# Mutating a nanobody against a DUF2007 protein

The target is a DUF2007 domain-containing protein from Thermosipho melanesiensis, possibly just one domain of it: MWKKLTEVDGEINAKIIEGLLKTNNIECVLEIVSEPFPKAYFGSSTFFAIYVKENDFEIAKNLINPNPI

The starting binder is a nanobody (VHH): QVQLQQSGGGLVQAGGSLRLSCAASGRTYSHLPIGWFRQAPGKEREFVGGIYGKNGFTTYADSVRGRFTISRDDAKATVYLQMNSLKPEDTAVYYCATDRNGNVPLLESDYLIWGQGTQVTVSS

Computed backbone of the complex, before any changes:
């Protein structure tokens, strides 16, 4: 079962999170998230949703956010 | 609060090499994620590459891939940007940046802590 880990802003951040998960042997799936409206001031901004398997969720969350507040 | 102190840089001929340093101090976190950015005069700041996580995952912009290498010395809390095969188009002020809390940035705006900047000039 796939569980949404997070959403990220832009392709660079998506590749960073994906790479970090893969180098830690965590499977992930990226999906483009539809924007409510086109961005007008910086051009298009693309958000990605990142999914991991349920059993990997807590480990993955701690990899990207080791200092939750 | 974490602080970033940059060093290195300077003037070099095309084809040459430089190594930039980004040393973290103050409140620091293990395996501090560091992104490198650069801004040439009259241009927008662009991502160069970064190092993230305990395993030191690195990624690079296409324009520098294969020429620049990022490494980390955890004992010194320092990240290095090794720049090889430099071209005049690499001329810019280079910045290192990180998240306030040492987390992997999810948004571009999460890079809240910036080094002071280091000038790199590559002559023909």
């Amino acid at each position: 079962m796939w569980k949404k880990l997070t959403e990220v802003d832009g392709e660079i951040n998506a590749k960073i999170i994906e790479g970090l998960l893969k180098t830690n042997n965590i499977e992930c799936v990226l999906e483009i998230v539809s924007e409510p409206f086109p961005k007008a001031y910086f051009g298009s901004s693309t958000f990605f949703a990142i999914y991991v398997k349920e059993n990997d969720f807590e480990i993955a969350k701690n990899l990207i956010n080791p200092n939750p507040i | 609060q974490v602080q970033l102190q940059q060093s290195g840089g300077g003037l070099v001929q095309a084809g040459g090499s430089l190594r930039l340093s980004c040393a973290a101090s103050g409140r620091t976190y293990s395996h501090l994620p560091i992104g490198w950015f650069r801004q040439a005069p009259g241009k927008e700041r662009e991502f160069v590459g970064g190092i993230y996580g305990k395993n030191g995952f690195t990624t690079y912009a296409d324009s520098v891939r294969g020429r620049f290498t990022i490494s980390r010395d955890d004992a010194k809390a320092t990240v290095y940007l090794q720049m090889n095969s430099l071209k005049p188009e690499d001329t810019a002020v280079y910045y290192c940046a990180t998240d306030r809390n040492g987390n992997v940035p999810l948004l571009e705006s999460d890079y809240l802590i910036w080094g002071q900047g280091t000038q790199v000039t590559v002559s023909s």

The site considered here is largely helical. One helical stretch of the target presents the hydrophobic Ile12, Ile16, Ile17 and Leu20 among Asn13, Lys15, Gly19, Thr23 and Asn24. Another supplies Leu63 and Ile64 and leads into a loop containing Asn65, Pro66, Asn67 and Ile69, while Val8 lies on a strand.

All structures and binding effects below are computational predictions, and none was measured by experiment. Residues are numbered sequentially along each chain, without an antibody numbering scheme. Each mutant is compared with the template, meaning the best design so far. The first template is the starting nanobody, which the model cannot place on the target with confidence.

## 1. F57L and N101R

Leucine replaces the binder's Phe57 in CDR2, and arginine replaces Asn101 in CDR3. By the model, this mutant is less likely to bind. The first change removes an aromatic ring and the second adds a long, positively charged side chain. Neither template nor mutant has a dependable position on the target, so contacts cannot tell us which change matters.

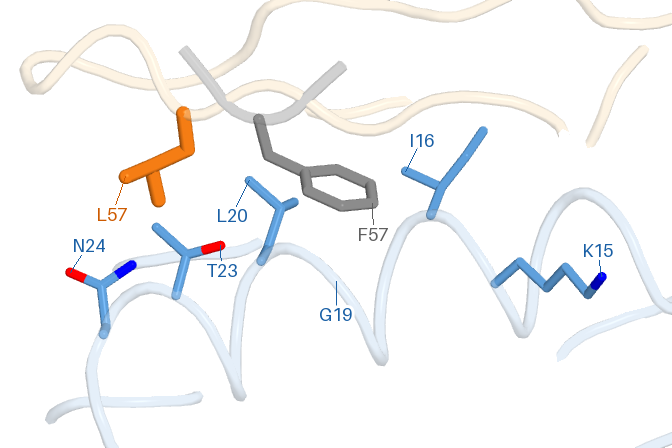
F57L is shown with target residues including Ile16, Gly19, Leu20 and Thr23, with the old side chain in gray, the new one in orange and the target's residues in blue. These views use one predicted model apiece and draw its polar contacts as dashes; a bond that most other predictions lack is treated as absent in the text.

## 2. F57L and L106W

The same CDR2 mutation is paired with tryptophan in place of Leu106 in CDR3, and the result is expected to be a weaker binder. Tryptophan is hydrophobic like leucine but needs room for a broad, rigid double ring. The binding mode remains uncertain, and the two mutations cannot be judged separately.

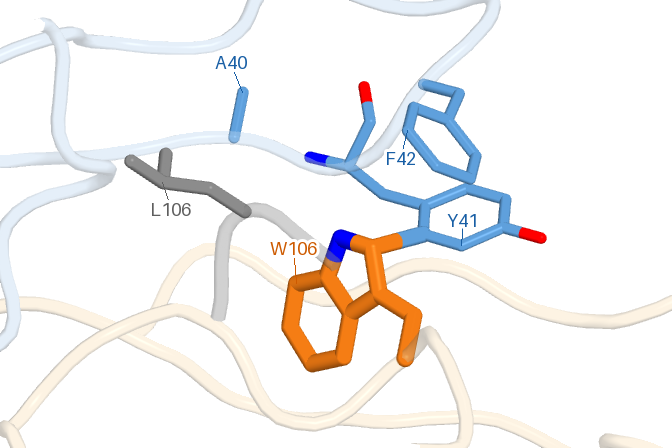
L106W is shown with the target's Ala40, Tyr41 and Phe42, the old binder being laid onto the new pose.

## 3. Y52L and L107F

Tyr52 in the binder's CDR2 becomes leucine, while Leu107 in CDR3 becomes phenylalanine. The modelled interaction gets weaker. One loop loses a ring and a hydroxyl group as the other gains a ring, but there are no trustworthy contacts to explain the decline.

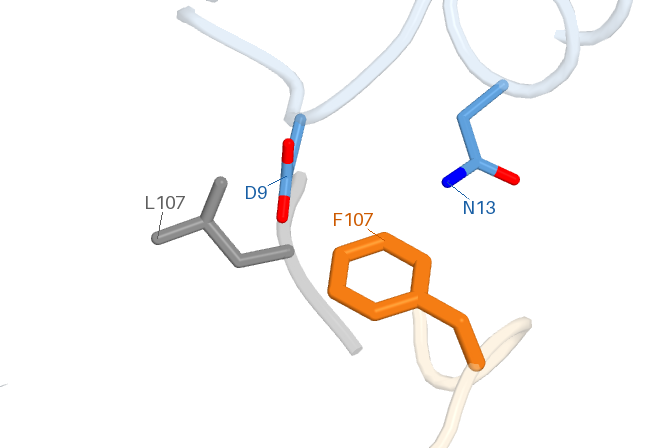
L107F is shown with the target's Asp9 and Asn13, the old binder being laid onto the new pose.

## 4. P105R and L106E

Arginine and glutamate replace the neighbouring CDR3 residues Pro105 and Leu106, leaving the nanobody less likely to bind, by the model. Proline restricts the backbone and leucine offers a nonpolar surface, whereas both replacements are flexible and charged. Either difference could be costly, though the complex is too uncertain to say.

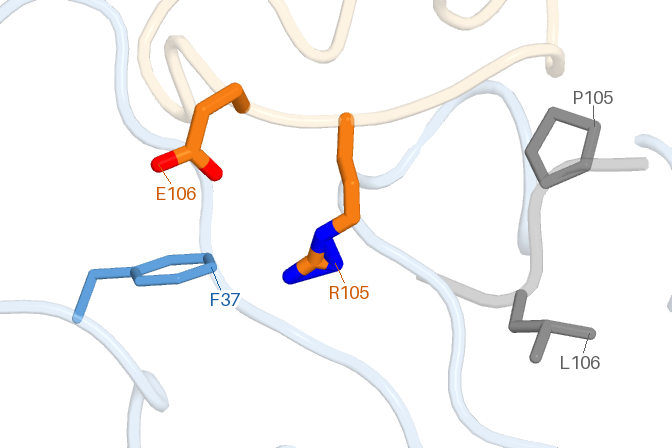
P105R and L106E are shown with the target's Phe37, the old binder being laid onto the new pose.

## 5. Y52K

With lysine as the only change, at CDR2 position 52, the modelled interaction gets weaker. This time the loss belongs to one position. A charged, flexible chain seems a poor substitute for the tyrosine ring, although no reliable contacts show why.

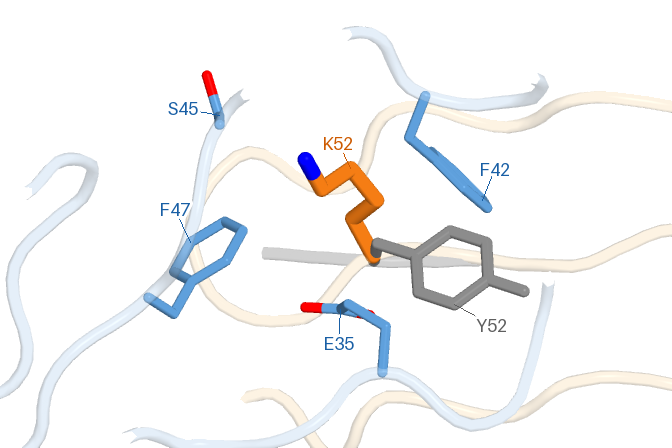
Y52K is shown with the target's Glu35, Phe42, Ser45 and Phe47, the old binder being laid onto the new pose.

## 6. N103Q

Asn103 in the binder's CDR3 becomes glutamine, and the modelled interaction is essentially unchanged. The amide group survives on a side chain one carbon longer, which may be why the change matters so little. The nanobody's placement is still unresolved, and the template keeps asparagine.

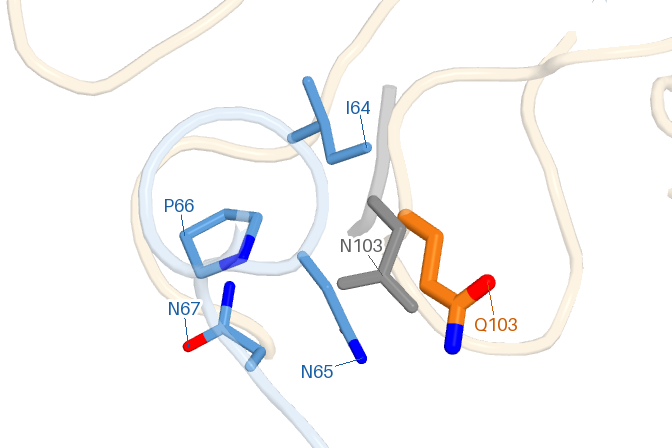
N103Q is shown with the target's Ile64, Asn65, Pro66 and Asn67.

## 7. Y52I

Isoleucine takes the place of the binder's Tyr52, giving what is expected to be a weaker binder. Again there is no settled interface to inspect. Since both a charged and a hydrophobic replacement fall short on their own, we can infer that tyrosine offers something more specific than nonpolar bulk, perhaps its flat ring or its hydroxyl.

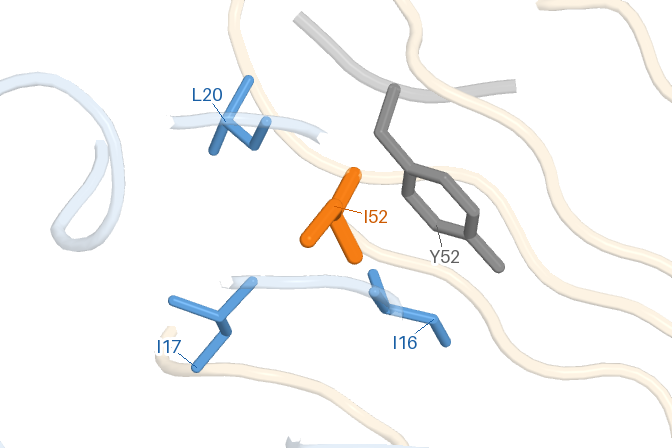
Y52I is shown with the target's Ile16, Ile17 and Leu20.

## 8. N55S and F57N

Within CDR2, Asn55 becomes serine and Phe57 becomes asparagine. The model rates this mutant as less likely to bind. The loop gives up some polar reach at one position and a large hydrophobic face at the other. With the docking uncertain, the loss cannot be assigned to either.

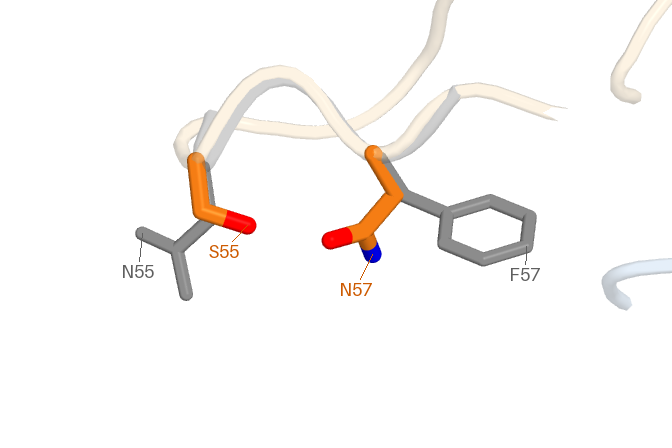
N55S and F57N are shown with the old binder laid onto the new pose, and no target residue is close enough to be drawn.

## 9. L106H

Histidine alone replaces Leu106 in CDR3, and a weaker binder is expected. Contacts offer no explanation, because neither design docks convincingly. Together with the paired tryptophan and glutamate mutants, the result suggests that this position prefers an aliphatic side chain to a ring or a charge.

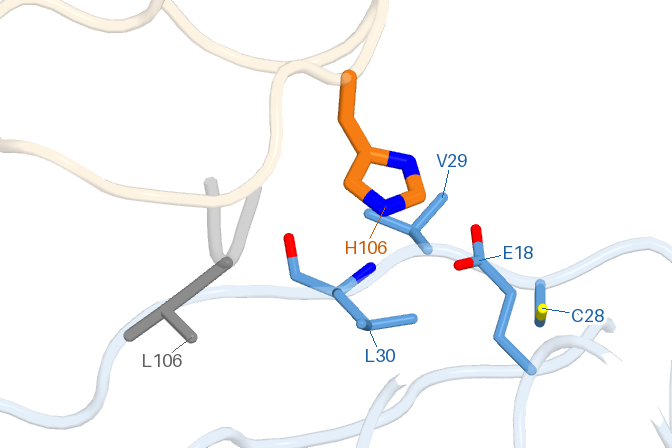
L106H is shown with the target's Glu18, Cys28, Val29 and Leu30, the old binder being laid onto the new pose.

## 10. F57Y and V104R

Phe57 in CDR2 becomes tyrosine and Val104 in CDR3 becomes arginine. The modelled interaction gets weaker. Adding a hydroxyl is chemically a smaller step than turning a compact hydrophobic residue into a long cation, but without a credible complex or separate mutants, either could be responsible.

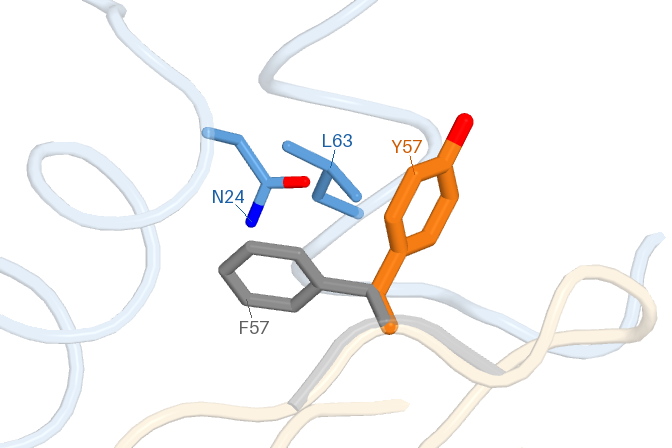
F57Y is shown with the target's Asn24 and Leu63, the old binder being laid onto the new pose.

## 11. F57G

Glycine at CDR2 position 57 makes the nanobody less likely to bind, by the model. The mutation removes the side chain and loosens the backbone. No dependable contacts are available, but every mutant lacking Phe57 has fared worse, and this single change suggests that the phenylalanine itself is useful. The starting nanobody is still the template.

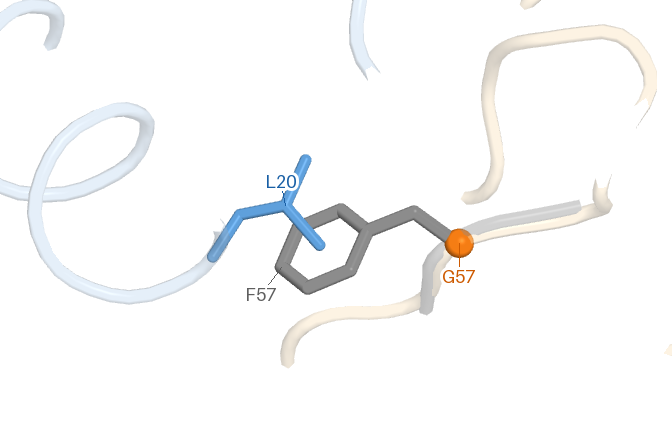
F57G is shown with the target's Leu20, the old binder being laid onto the new pose.

## 12. L107T

Threonine replaces Leu107 in CDR3, and the mutant is more likely to bind, by the model. The nanobody now takes up a defined position, with Thr107 resting against the target's Asp9. Threonine is smaller than leucine and carries a hydroxyl, so it plausibly suits the polar surroundings of an aspartate better. That fits the earlier decline of the mutant containing Phe107, although leucine's own contacts are unknown. L107T is carried forward in the new template.

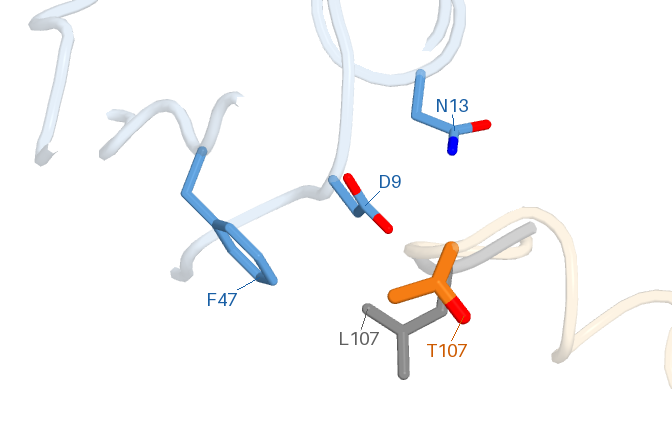
L107T is shown with the target's Asp9, Asn13 and Phe47.

## 13. T59L and L106F

Leucine replaces Thr59 in CDR2 and phenylalanine replaces Leu106 in CDR3. This mutant is expected to be a weaker binder than the template.

The binder's Thr59 only grazes the target's Ile16, whereas Leu59 lies against both Ile16 and Lys15. The binder's Leu106 sits against the target's Val8 and Ile17, and its backbone forms hydrogen bonds with Asn13 and the backbone of Asp9. Phe106 keeps all of these and also reaches the target's Ile64.

The contacts therefore do not explain the decline, a reminder that touching more of a target need not mean fitting it better. An awkward fit for the ring would agree with the other results at position 106, but it is not tested alone here. Neither mutation is kept from this mutant.

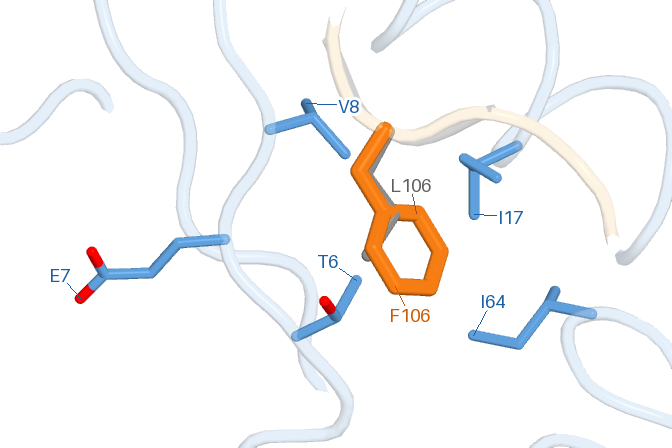
L106F is shown with the target's Thr6, Glu7, Val8, Ile17 and Ile64.

## 14. V104I

Val104 in CDR3 grows by one carbon to isoleucine, and the modelled interaction stays about the same. Valine nestles against the target's Ile17 and Ile64, with a hydrogen bond between its backbone and that of Ile64. Isoleucine preserves this arrangement and extends to the target's Leu20. The hydrophobic patch appears to have room for the larger residue, but the added contact brings no clear benefit, and the template retains valine.

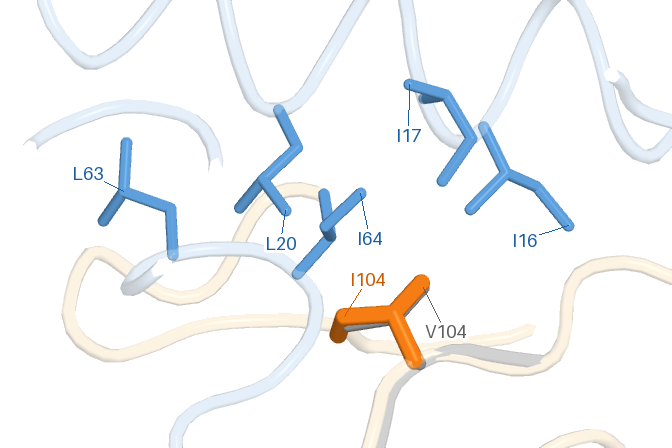
V104I is shown with the target's Ile16, Ile17, Leu20, Leu63 and Ile64.

## 15. T59L and E108G

Leucine at CDR2 position 59 is combined with glycine in place of Glu108 in CDR3. The modelled interaction gets stronger.

Leu59 again turns a glancing contact with the target's Ile16 into packing against Ile16 and Lys15. Leucine suits such a surface, since the stem of a lysine side chain is also nonpolar. The binder's Glu108 merely brushes the target's Asn13, and Gly108 makes no lasting contact. Removing a charge that has little to do, or freeing the loop backbone, might help.

The gain comes despite the loss of hydrogen bonds elsewhere. The binder's Asn55 lets go of the target's Asn24, its Asn103 leaves the backbone of Asn67, and its Leu106 loses the backbone pairing with Asp9.

T59L has now appeared in mutants with opposite outcomes, which points to the importance of the accompanying mutation. Neither T59L nor E108G is tested alone, so the credit goes to the pair, and both enter the template.

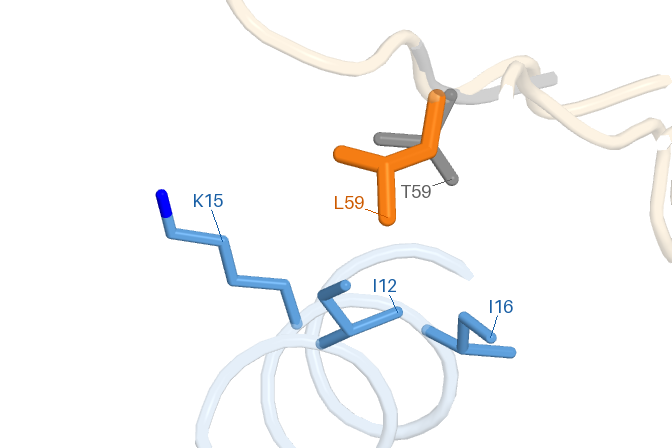
T59L is shown with the target's Ile12, Lys15 and Ile16.

## 16. V104I

Isoleucine replaces Val104 in CDR3 of a template that now carries Leu59, Thr107 and Gly108. The mutant is expected to be a stronger binder.

In this template, valine touches the target's Ile64 and hydrogen-bonds with it through their backbones. Isoleucine loses that bond, keeps the packing and adds Leu20. Its neighbours in the binder shift too. Leu106 gives up the target's Val8 and its own backbone hydrogen bond to Asn13, and settles against Asn13 and Ile16. The backbone of Thr107 gains a hydrogen bond to Asn13.

Reaching Leu20 cannot be the whole explanation, because the same contact brought no clear gain in mutant 14. More plausibly, the altered template lets the larger side chain reseat CDR3 along the helix. A neutral mutation can thus become useful in a different background, and V104I is kept.

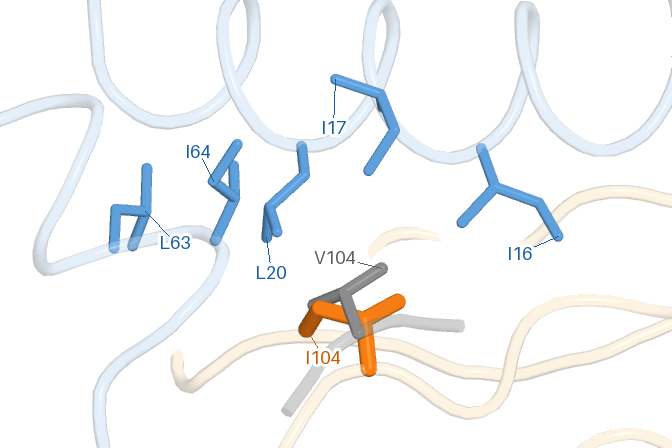
V104I is shown with the target's Ile16, Ile17, Leu20, Leu63 and Ile64.

## The resulting design

The best design overall carries T59L, V104I, L107T and E108G: QVQLQQSGGGLVQAGGSLRLSCAASGRTYSHLPIGWFRQAPGKEREFVGGIYGKNGFTLYADSVRGRFTISRDDAKATVYLQMNSLKPEDTAVYYCATDRNGNIPLTGSDYLIWGQGTQVTVSS

By the model, it is far more likely to bind than the starting nanobody, although its interface is predicted with only moderate confidence.

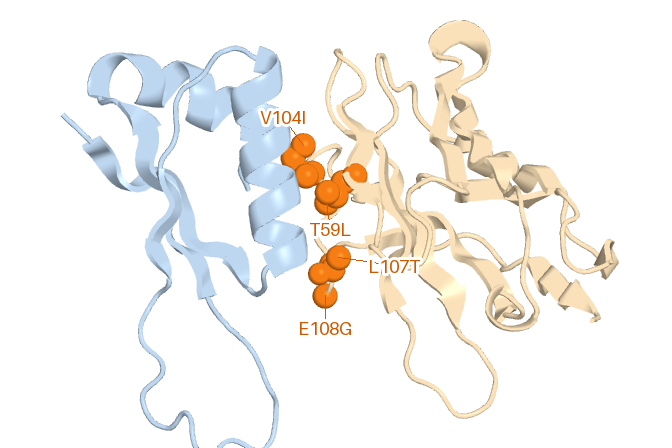
The whole final complex is shown with the target in pale blue, the binder in pale orange and the side chains that differ from the start as orange spheres.

## What this target wants from a binder

The predictions favor covering the target's hydrophobic helical surface with aromatic and aliphatic side chains. In CDR2, Tyr52 lies against the target's Ile16, Phe57 against Gly19 and Thr23, and Leu59 against Lys15 and Ile16. Gly19 has no side chain, which plausibly leaves room for the flat ring of Phe57. The binder's framework residue Phe47 adds contact with Ile12. In CDR3, branched aliphatic residues are preferred, with Ile104 meeting the target's Leu20 and Ile64, and Leu106 meeting Asn13, Ile16 and Ile17.

Around this core, the model favors small, neutral polar residues. The binder's Thr107 hydrogen-bonds to the target's Asn13, and its Asn55 to the backbone of Thr23. Its Asn103 rests against the target's Asn65 and Asn67, bonding to the former and to the backbone of the latter, while the backbone of Asn101 also bonds to Asn67. Glycine at binder position 108 is favored in combination with Leu59.

The predictions argue against replacing Tyr52 or Phe57, putting a ring or charge at position 106, or keeping a large hydrophobic residue at 107. Mutants with arginine at 101, 104 or 105 also fare worse, though each carries a second mutation. Much of this negative evidence comes from designs with no settled binding mode, so it is a better guide to which substitutions to avoid than to why.